# A nanobody against a Verrucomicrobiales toxin

The starting design is a nanobody of 125 residues that sits across helices and a strand of a toxin from Verrucomicrobiales. The target sequence may represent just one domain of that toxin. All structures and binding outcomes here are computed predictions, and none comes from an assay.

Target sequence: MTFRLSHAALEDLQSIDDYTVQTWDAEQADRYLAMIWATFERIAKHPTRWRIRADLHQDCRICFSGRHAILYRLQDGAIEIARVLHDAMDFPVHASDLFQGHE

Starting binder: QVQLVETGGGLVQAGGSLRLSCAASGRPLSDFSIAWFRQAPGTEREFVALILLYEPTFYADSVKGRFVISRDNDKNMAYLQMNSLKSEDTAIYYCGAVDSDGGLDVSKRGGADYWGQGTQVTVSS

The predicted pose of the binder on its target:
Amino acid sequence: MTFRLSHAALEDLQSIDDYTVQTWDAEQADRYLAMIWATFERIAKHPTRWRIRADLHQDCRICFSGRHAILYRLQDGAIEIARVLHDAMDFPVHASDLFQGHE
Amino acid sequence: QVQLVETGGGLVQAGGSLRLSCAASGRPLSDFSIAWFRQAPGTEREFVALILLYEPTFYADSVKGRFVISRDNDKNMAYLQMNSLKSEDTAIYYCGAVDSDGGLDVSKRGGADYWGQGTQVTVSS
């Protein structure tokens, strides 16, 4: 199965890189982002393996990678990665518009 | 609108190197994340590499360590350096741009907002 990264998820990845480079270094940021990317591929292989978070959106699932939560859904035979949020964030506050304007 | 044109394809022997270029016109390439995809005859289009607006790069497992994506926003160009080429790398290579309001589909359905016409890479044994 394949996956799509939303605009917001792409921005989230950029922000994670910016923070991790500033806090640690570019090499550690590369490794951390590569781990998140590998998790996207795992989600695509096992799309229904992870828990549903219907409180965020009726189709939303959540998968953790390092210190980040990957919010996604399975729809029409494809995976949509909506957000990549730090696990300390209040998800209802930071993910209030999941899957709106998809495509 | 941005127009993308890939160049640099050709015939190369296994173990060789080739550098693909993606020239943008109409809009600054700095507005976009840039992806390379490839498609061999009889196969589905395959994600190769992604470079975000500034630094982060991502690669398909099949090319990691051999290919390097880069960009030069001042020249409005993106590049794919391909080293240690294998016959399995034979494909048409496409450059794609993801607008600030778009998404990237890492799949066969063409995952970027804008695409070039493609350039053929053929790796002979």
């Amino acid at each position: 199965m394949t996956f799509r990264l939303s605009h917001a998820a792409l921005e989230d990845l950029q922000s994670i890189d910016d923070y991790t480079v500033q806090t640690w270094d570019a090499e550690q940021a590369d490794r951390y982002l590569a781990m998140i990317w590998a998790t996207f591929e795992r989600i695509a292989k096992h799309p229904t393996r992870w828990r549903i978070r219907a409180d965020l959106h009726q189709d939303c699932r959540i998968c953790f990678s390092g210190r980040h939560a990957i919010l996604y859904r399975l729809q029409d035979g494809a995976i949509e990665i909506a957000r990549v949020l730090h696990d300390a964030m209040d998800f209802p506050v930071h993910a209030s518009d999941l899957f709106q304007g998809h495509e | 609108q941005v127009q993308l044109v890939e160049t640099g394809g050709g015939l190369v022997q296994a173990g060789g190197s080739l550098r693909l270029s993606c020239a943008a016109s109409g809009r600054p390439l700095s507005d976009f994340s840039i992806a390379w995809f490839r498609q061999a005859p009889g196969t589905e289009r395959e994600f190769v590499a992604l470079i975000l607006l500034y630094e982060p790069t991502f690669y398909a497992d099949s090319v990691k360590g051999r290919f390097v994506i880069s960009r030069d926003n001042d020249k409005n160009m993106a590049y794919l350096q391909m080293n240690s080429l294998k016959s399995e790398d034979t494909a048409i290579y496409y450059c794609g741009a993801v607008d600030s309001d778009g998404g990237l589909d890492v799949s066969k359905r063409g995952g970027a907002d804008y695409w070039g016409q493609g350039t053929q890479v053929t790796v002979s044994s």

Residues are numbered sequentially along each chain, not by an antibody scheme. The binder's second binding loop, CDR2, covers the helices. Its Leu52, Leu53, Tyr54 and Pro56 gather around target Gln14, while Leu50 and Phe58 join framework Phe47 against target Trp37. The third loop, CDR3, runs along the target's N-terminal segment, where binder Leu104 and Val106 form backbone hydrogen bonds with target Leu5 and Phe3. Each round mutates the working design, meaning the best design so far.

## The helical face and the strand edge

In round 1, binding to the target, given Phe58→Asp, is predicted to drop sharply. The original CDR2 ring rests against target Leu33 and Trp37. The variant cannot be placed reliably, so its contacts are unknown, but a short, charged side chain is probably a poor partner for this nonpolar patch. Phe58 stays.

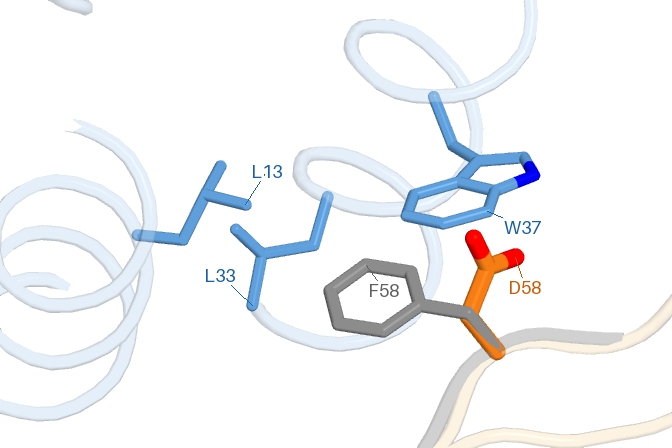
Phe58→Asp laid onto the earlier pose, with the old side chain gray, the new one orange, and target Leu13, Leu33 and Trp37 blue. Only one of the repeated predictions is pictured each time, with dashes for its possible hydrogen bonds; the text counts only contacts that most of the models share.

In round 2, Asp105→Tyr is a large predicted loss for binding. Asp105, in CDR3, lies against target Arg4, and no dependable pose emerges with tyrosine. A small acidic residue may suit its positively charged neighbour better than a bulky neutral ring does. The working design keeps the aspartate.

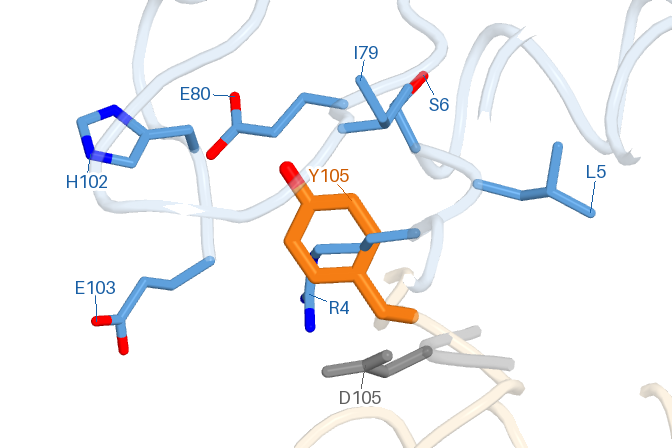
Asp105→Tyr laid onto the earlier pose, with target residues including Arg4, Leu5 and Ser6.

In round 3, the Pro56→Val/Phe58→Pro form of the binder is expected to grip the target far less tightly. Pro56 ordinarily meets target Gln14, Asp17 and Leu33, beside the patch under Phe58. The new arrangement is uncertain. Moving a proline could reshape CDR2, and the aromatic ring is also gone, but these effects cannot be separated. Neither mutation is kept.

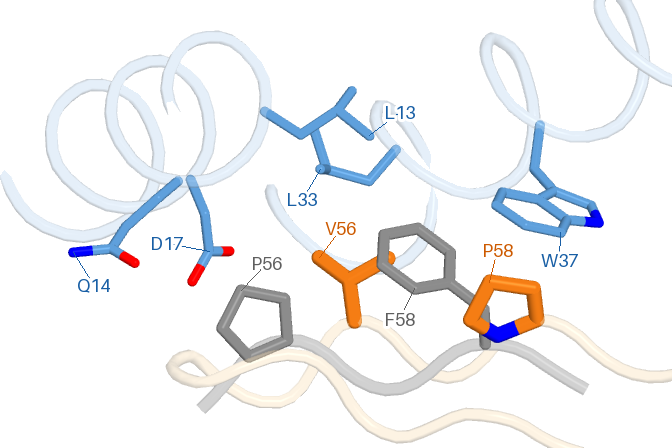
Pro56→Val/Phe58→Pro with target Leu13, Gln14, Asp17, Leu33 and Trp37.

In round 4, with Phe58→Met, computed binding drops. Methionine remains hydrophobic, which may be why it costs less than aspartate, yet it yields no trustworthy pose. A flexible chain probably covers target Leu33 and Trp37 less well than a flat, rigid ring. Phe58 is retained.

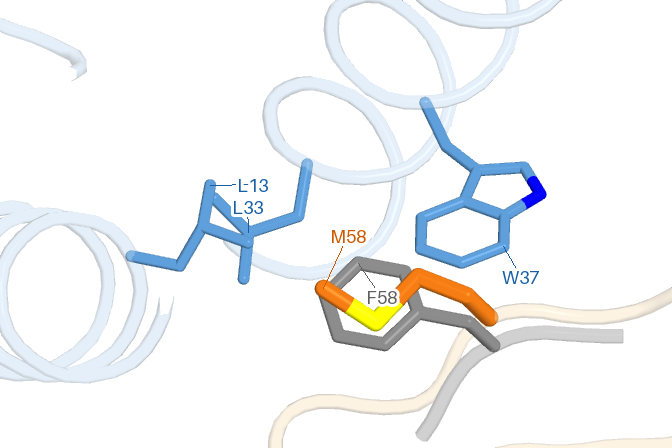
Phe58→Met with target Leu13, Leu33 and Trp37.

In round 5, Asp105→Ser/Val106→Gly is a heavy loss for modelled binding. Before mutation, Asp105 contacts target Arg4, and Val106 both pairs with the backbone of target Phe3 and nestles against Phe3 and Trp37. The variant's placement is unresolved. Glycine removes a nonpolar side chain and may loosen the backbone, while serine removes a charge. Either could matter, and both are discarded.

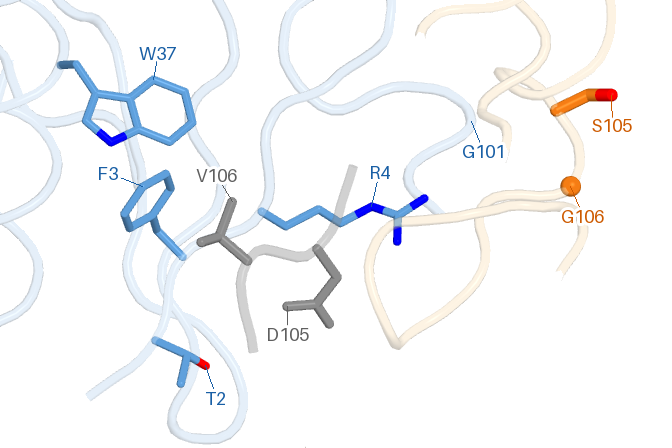
Asp105→Ser/Val106→Gly laid onto the earlier pose, with target residues including Phe3, Arg4 and Trp37.

## CDR2 over target Leu13, Leu33 and Trp37

In round 6, the Leu52→His form is predicted to hold the target much less tightly. Leu52 lies against target Leu13 and Gln14, whereas the histidine variant has no clear position. Burying polar ring nitrogens without hydrogen-bond partners is costly, which is a plausible explanation here. Leucine stays.

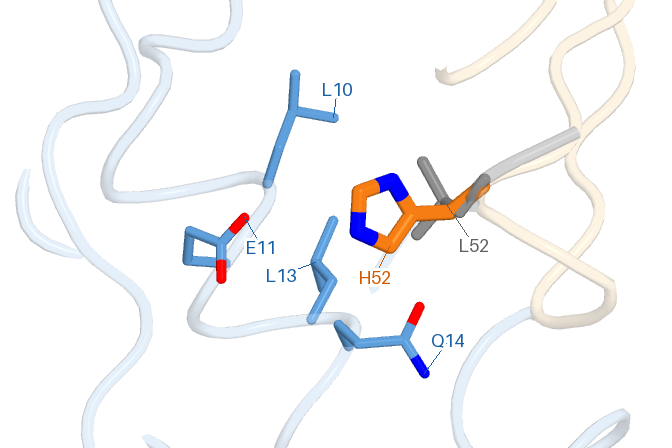
Leu52→His with target Leu10, Glu11, Leu13 and Gln14.

In round 7, given Pro56→Trp, predicted binding falls steeply. Proline fits compactly against target Gln14, Asp17 and Leu33 and restrains its own backbone. Tryptophan might crowd that space or relax the turn, though without a reliable pose the cause remains open. The mutation is dropped.

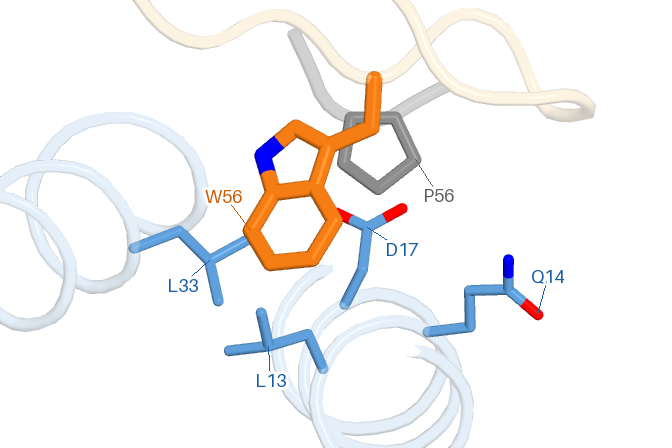
Pro56→Trp with target Leu13, Gln14, Asp17 and Leu33.

In round 8, Leu52→Gln is a large computed loss for binding. Nothing can be said with confidence about what replaces leucine's contacts with target Leu13 and Gln14. Glutamine is near leucine in size but polar, so together with histidine it suggests that this position needs a nonpolar surface. Leu52 remains.

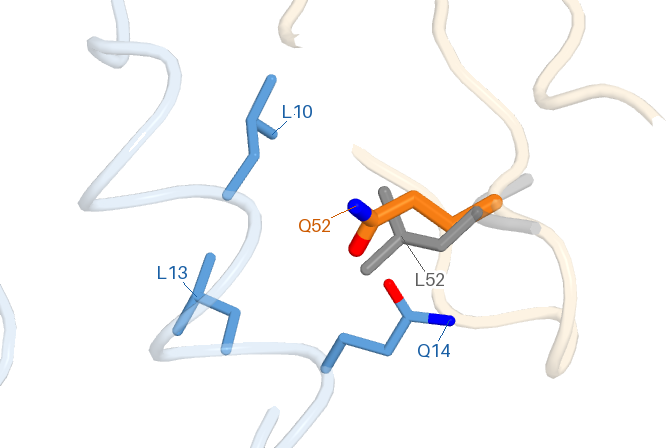
Leu52→Gln with target Leu10, Leu13 and Gln14.

In round 9, the Leu50→Trp/Phe58→Leu form is modelled as gripping far less tightly. Both original residues touch target Trp37, and the variant finds no convincing pose. Since both replacements are hydrophobic, shape appears to matter as well as greasiness. Neither mutation can be blamed alone, and neither is carried forward.

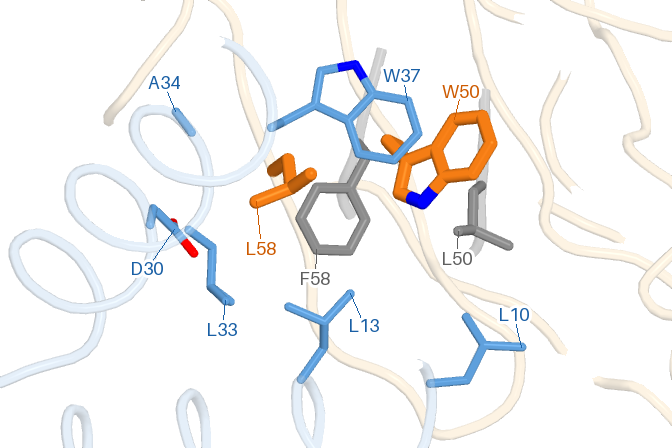
Leu50→Trp/Phe58→Leu with target residues including Leu13, Leu33 and Trp37.

In round 10, binding with Phe58→Trp is expected to drop. Tryptophan preserves aromatic character, but its position relative to target Leu33 and Trp37 is uncertain. The double ring may be too large for the space that phenylalanine fills. The working design is still the starting sequence.

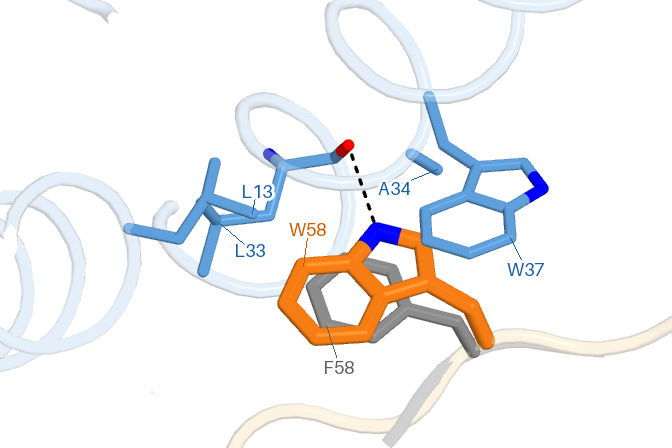
Phe58→Trp with target Leu13, Leu33, Ala34 and Trp37.

## Around target Leu10 and Gln14

In round 11, Leu52→Ile is predicted to be roughly binding-neutral. Isoleucine preserves the contacts with target Leu13 and Gln14 and also reaches target Leu10. Binder Val98 now touches Leu10 too, while binder Asp105 leaves target Arg4. Another aliphatic shape seems acceptable here, but it brings no clear advantage, so leucine stays.

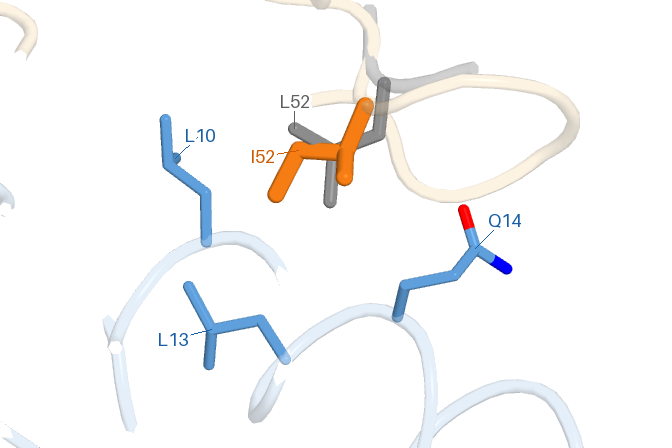
Leu52→Ile with target Leu10, Leu13 and Gln14.

In round 12, the Leu53→Arg form is computed to grip the target more tightly. Leu53 has a backbone hydrogen bond to target Gln14, whereas arginine only grazes Gln14 and Glu11. Elsewhere, binder Phe58 gains contact with target Leu13. A positive charge near the acidic Glu11 may help, though such light contacts explain little. Arg53 enters the working design.

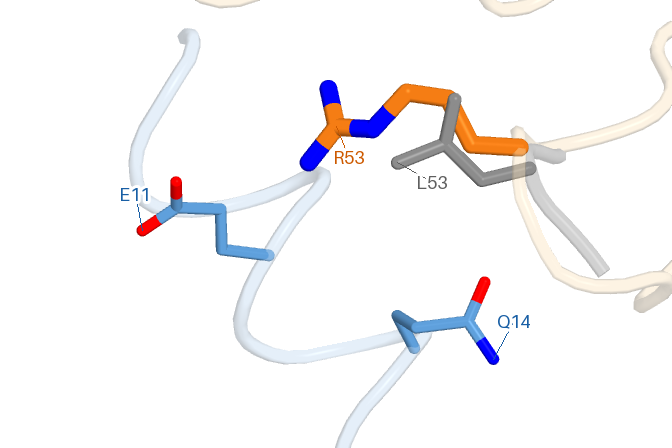
Leu53→Arg with target Glu11 and Gln14.

In round 13, given Glu55→Ser/Leu104→Phe, predicted binding rises. In CDR2, Glu55 only brushes target Gln14, and in the starting design it lies near the like charge of target Asp17. Serine removes that charge and hydrogen-bonds to Asp17. In CDR3, Phe104 keeps the backbone bond to target Leu5 and adds packing against target Leu10 and Trp37. Binder Leu52 meanwhile loses its hold on target Leu13 and Gln14. Both mutations make chemical sense, but this round cannot divide the credit. Both are carried forward.

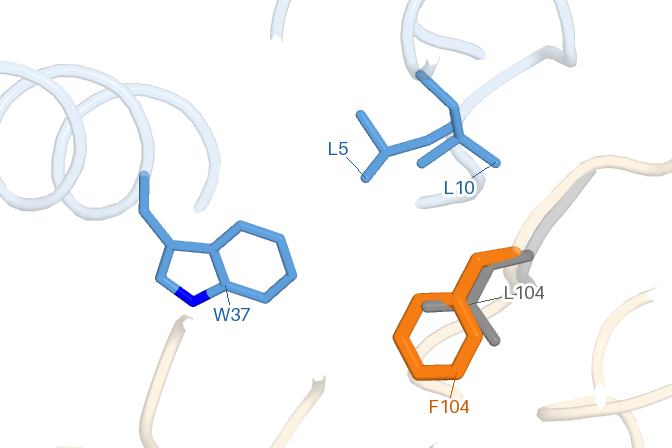
Leu104→Phe with target Leu5, Leu10 and Trp37.

In round 14, Phe104→Tyr is a loss for modelled binding. The binder shifts, and residue 104 gives up both its bond to target Leu5 and its packing against Leu10 and Trp37, leaving no stable contact. Binder Val106 also leaves Trp37, although Leu52 regains target Leu13 and Gln14. The only addition is a hydroxyl, which is probably hard to accommodate in these nonpolar surroundings. Phe104 stays.

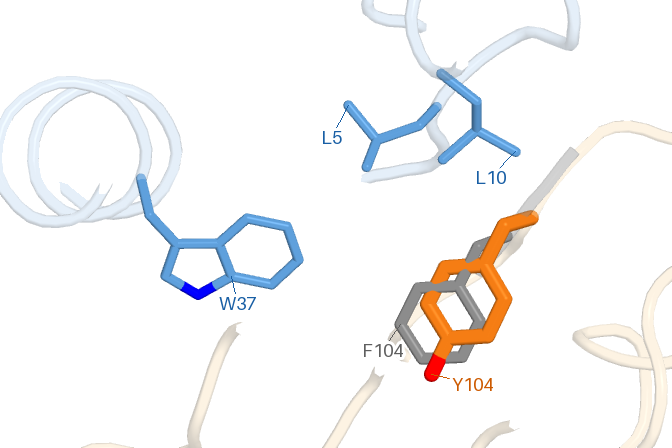
Phe104→Tyr with target Leu5, Leu10 and Trp37.

## The binding loops along the helices

In round 15, the Tyr54→Val/Phe58→Tyr form is expected to grip far less tightly. Val54 retains tyrosine's backbone hydrogen bond and packing with target Gln14. Tyr58 still meets target Trp37 but no longer Leu33, and binder Pro56 slips off Gln14. The lost Leu33 contact casts suspicion on the new hydroxyl at 58, but neither mutation is tested alone. The pair is set aside.

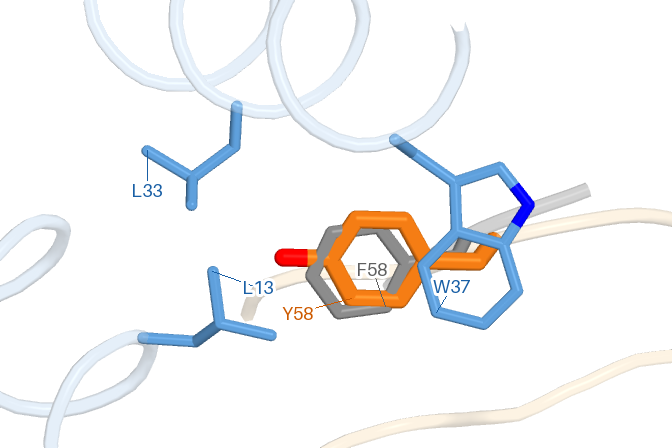
Phe58→Tyr with target Leu13, Leu33 and Trp37.

In round 16, with Tyr54→Lys, computed binding rises. Lysine makes the same backbone bond and packing with target Gln14 as tyrosine does. Around it, binder Leu52 returns to Gln14 and Arg53 gains a backbone bond to that residue, while Ser55 loses its bond to target Asp17. The positive charge may suit a stretch of the target carrying Glu11, Asp17 and Asp18, although no salt bridge from the lysine is seen. Lys54 joins the working design.

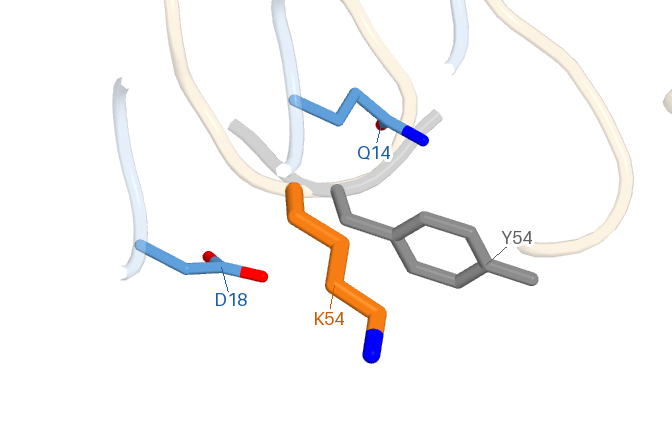
Tyr54→Lys with target Gln14 and Asp18.

In round 17, Leu52→Val is about neutral for predicted binding. The smaller side chain touches target Leu10 in place of Gln14. Binder Ser55 gains hydrogen bonds to target Gln14 and Asp17, while Arg53 loses its backbone bond to Gln14. As with isoleucine, the loop appears to adjust around an aliphatic replacement. The working design keeps leucine.

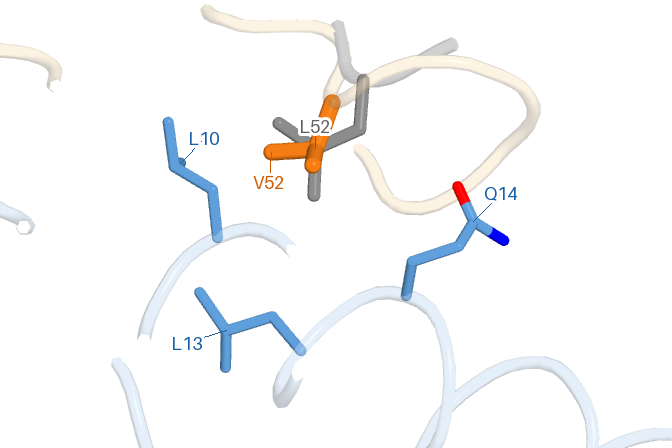
Leu52→Val with target Leu10, Leu13 and Gln14.

In round 18, the Phe104→Leu form is predicted to hold the target less tightly. Leucine preserves the backbone bond to target Leu5 but loses the packing against Leu10. Binder Arg53 also loses its backbone bond to target Gln14, while Leu52 regains target Leu13 and Ser55 its bond to target Asp17. This reversal isolates one mutation from round 13 and supports a contribution from the ring itself, probably through its longer nonpolar reach. Phe104 is retained.

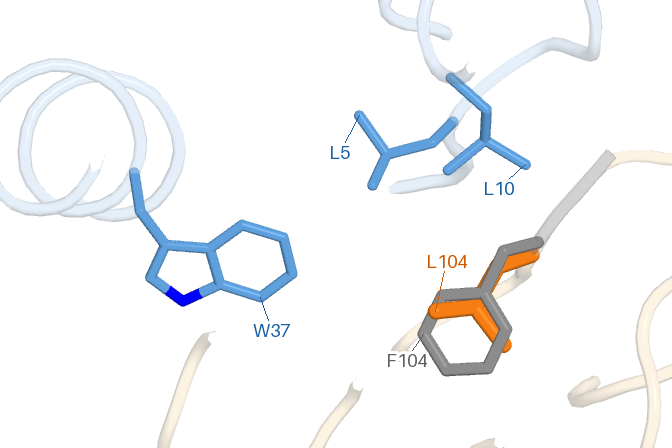
Phe104→Leu with target Leu5, Leu10 and Trp37.

In round 19, binding given Ser33→His is expected to rise. Ser33, in CDR1, has no lasting contact with the target, and histidine only skims target Leu10 and Gln14. Binder Leu52 gains contact with Leu10, while a salt bridge that Arg53 makes with target Glu11 in the working design disappears. The larger side chain may support CDR2, but the contacts do not clearly explain the gain. His33 is kept.

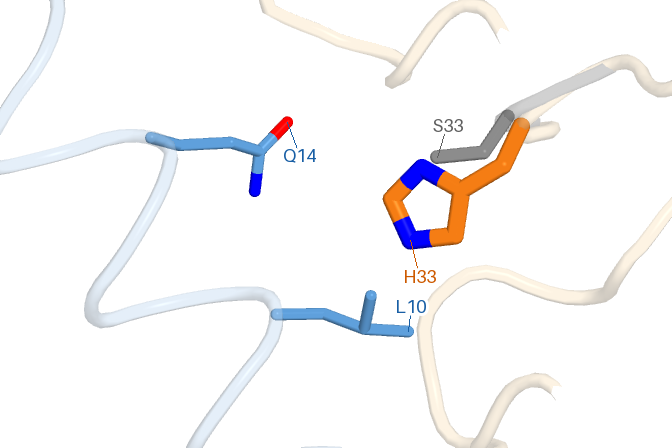
Ser33→His with target Leu10 and Gln14.

## The whole interface

The best design overall carries Ser33→His/Leu53→Arg/Tyr54→Lys/Glu55→Ser/Leu104→Phe. It is predicted to bind far better than the starting design, and its interface is modelled with confidence.

Final binder: QVQLVETGGGLVQAGGSLRLSCAASGRPLSDFHIAWFRQAPGTEREFVALILRKSPTFYADSVKGRFVISRDNDKNMAYLQMNSLKSEDTAIYYCGAVDSDGGFDVSKRGGADYWGQGTQVTVSS

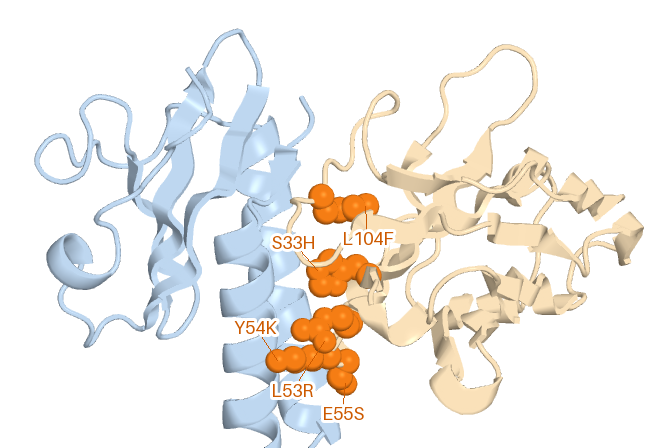
The final complex, with the target pale blue, the binder pale orange, and side chains that differ from the start as orange spheres.

The predictions favor a binder that covers the target's nonpolar helical face with closely fitted side chains. Binder Phe47, Leu50, Phe58 and Val106 surround target Trp37. Phenylalanine is preferred at 58 over aspartate, methionine and tryptophan, and proline at 56 over tryptophan. Position 52 accepts leucine, isoleucine or valine.

Along the target's strand, they favor backbone pairing through binder positions 104 and 106, with Asp105 beside target Arg4 and a phenylalanine at 104 reaching target Leu10. Near target Gln14 and its acidic neighbours, they favor positive side chains at binder positions 53 and 54, and histidine at 33 for less obvious reasons. Serine at 55 is compatible with this arrangement, though its own contribution is unproven.

On the binder, the predictions argue against polar residues at 52, charge or a different shape at 58, a bulky ring at 56 or 105, and a hydroxyl on the ring at 104.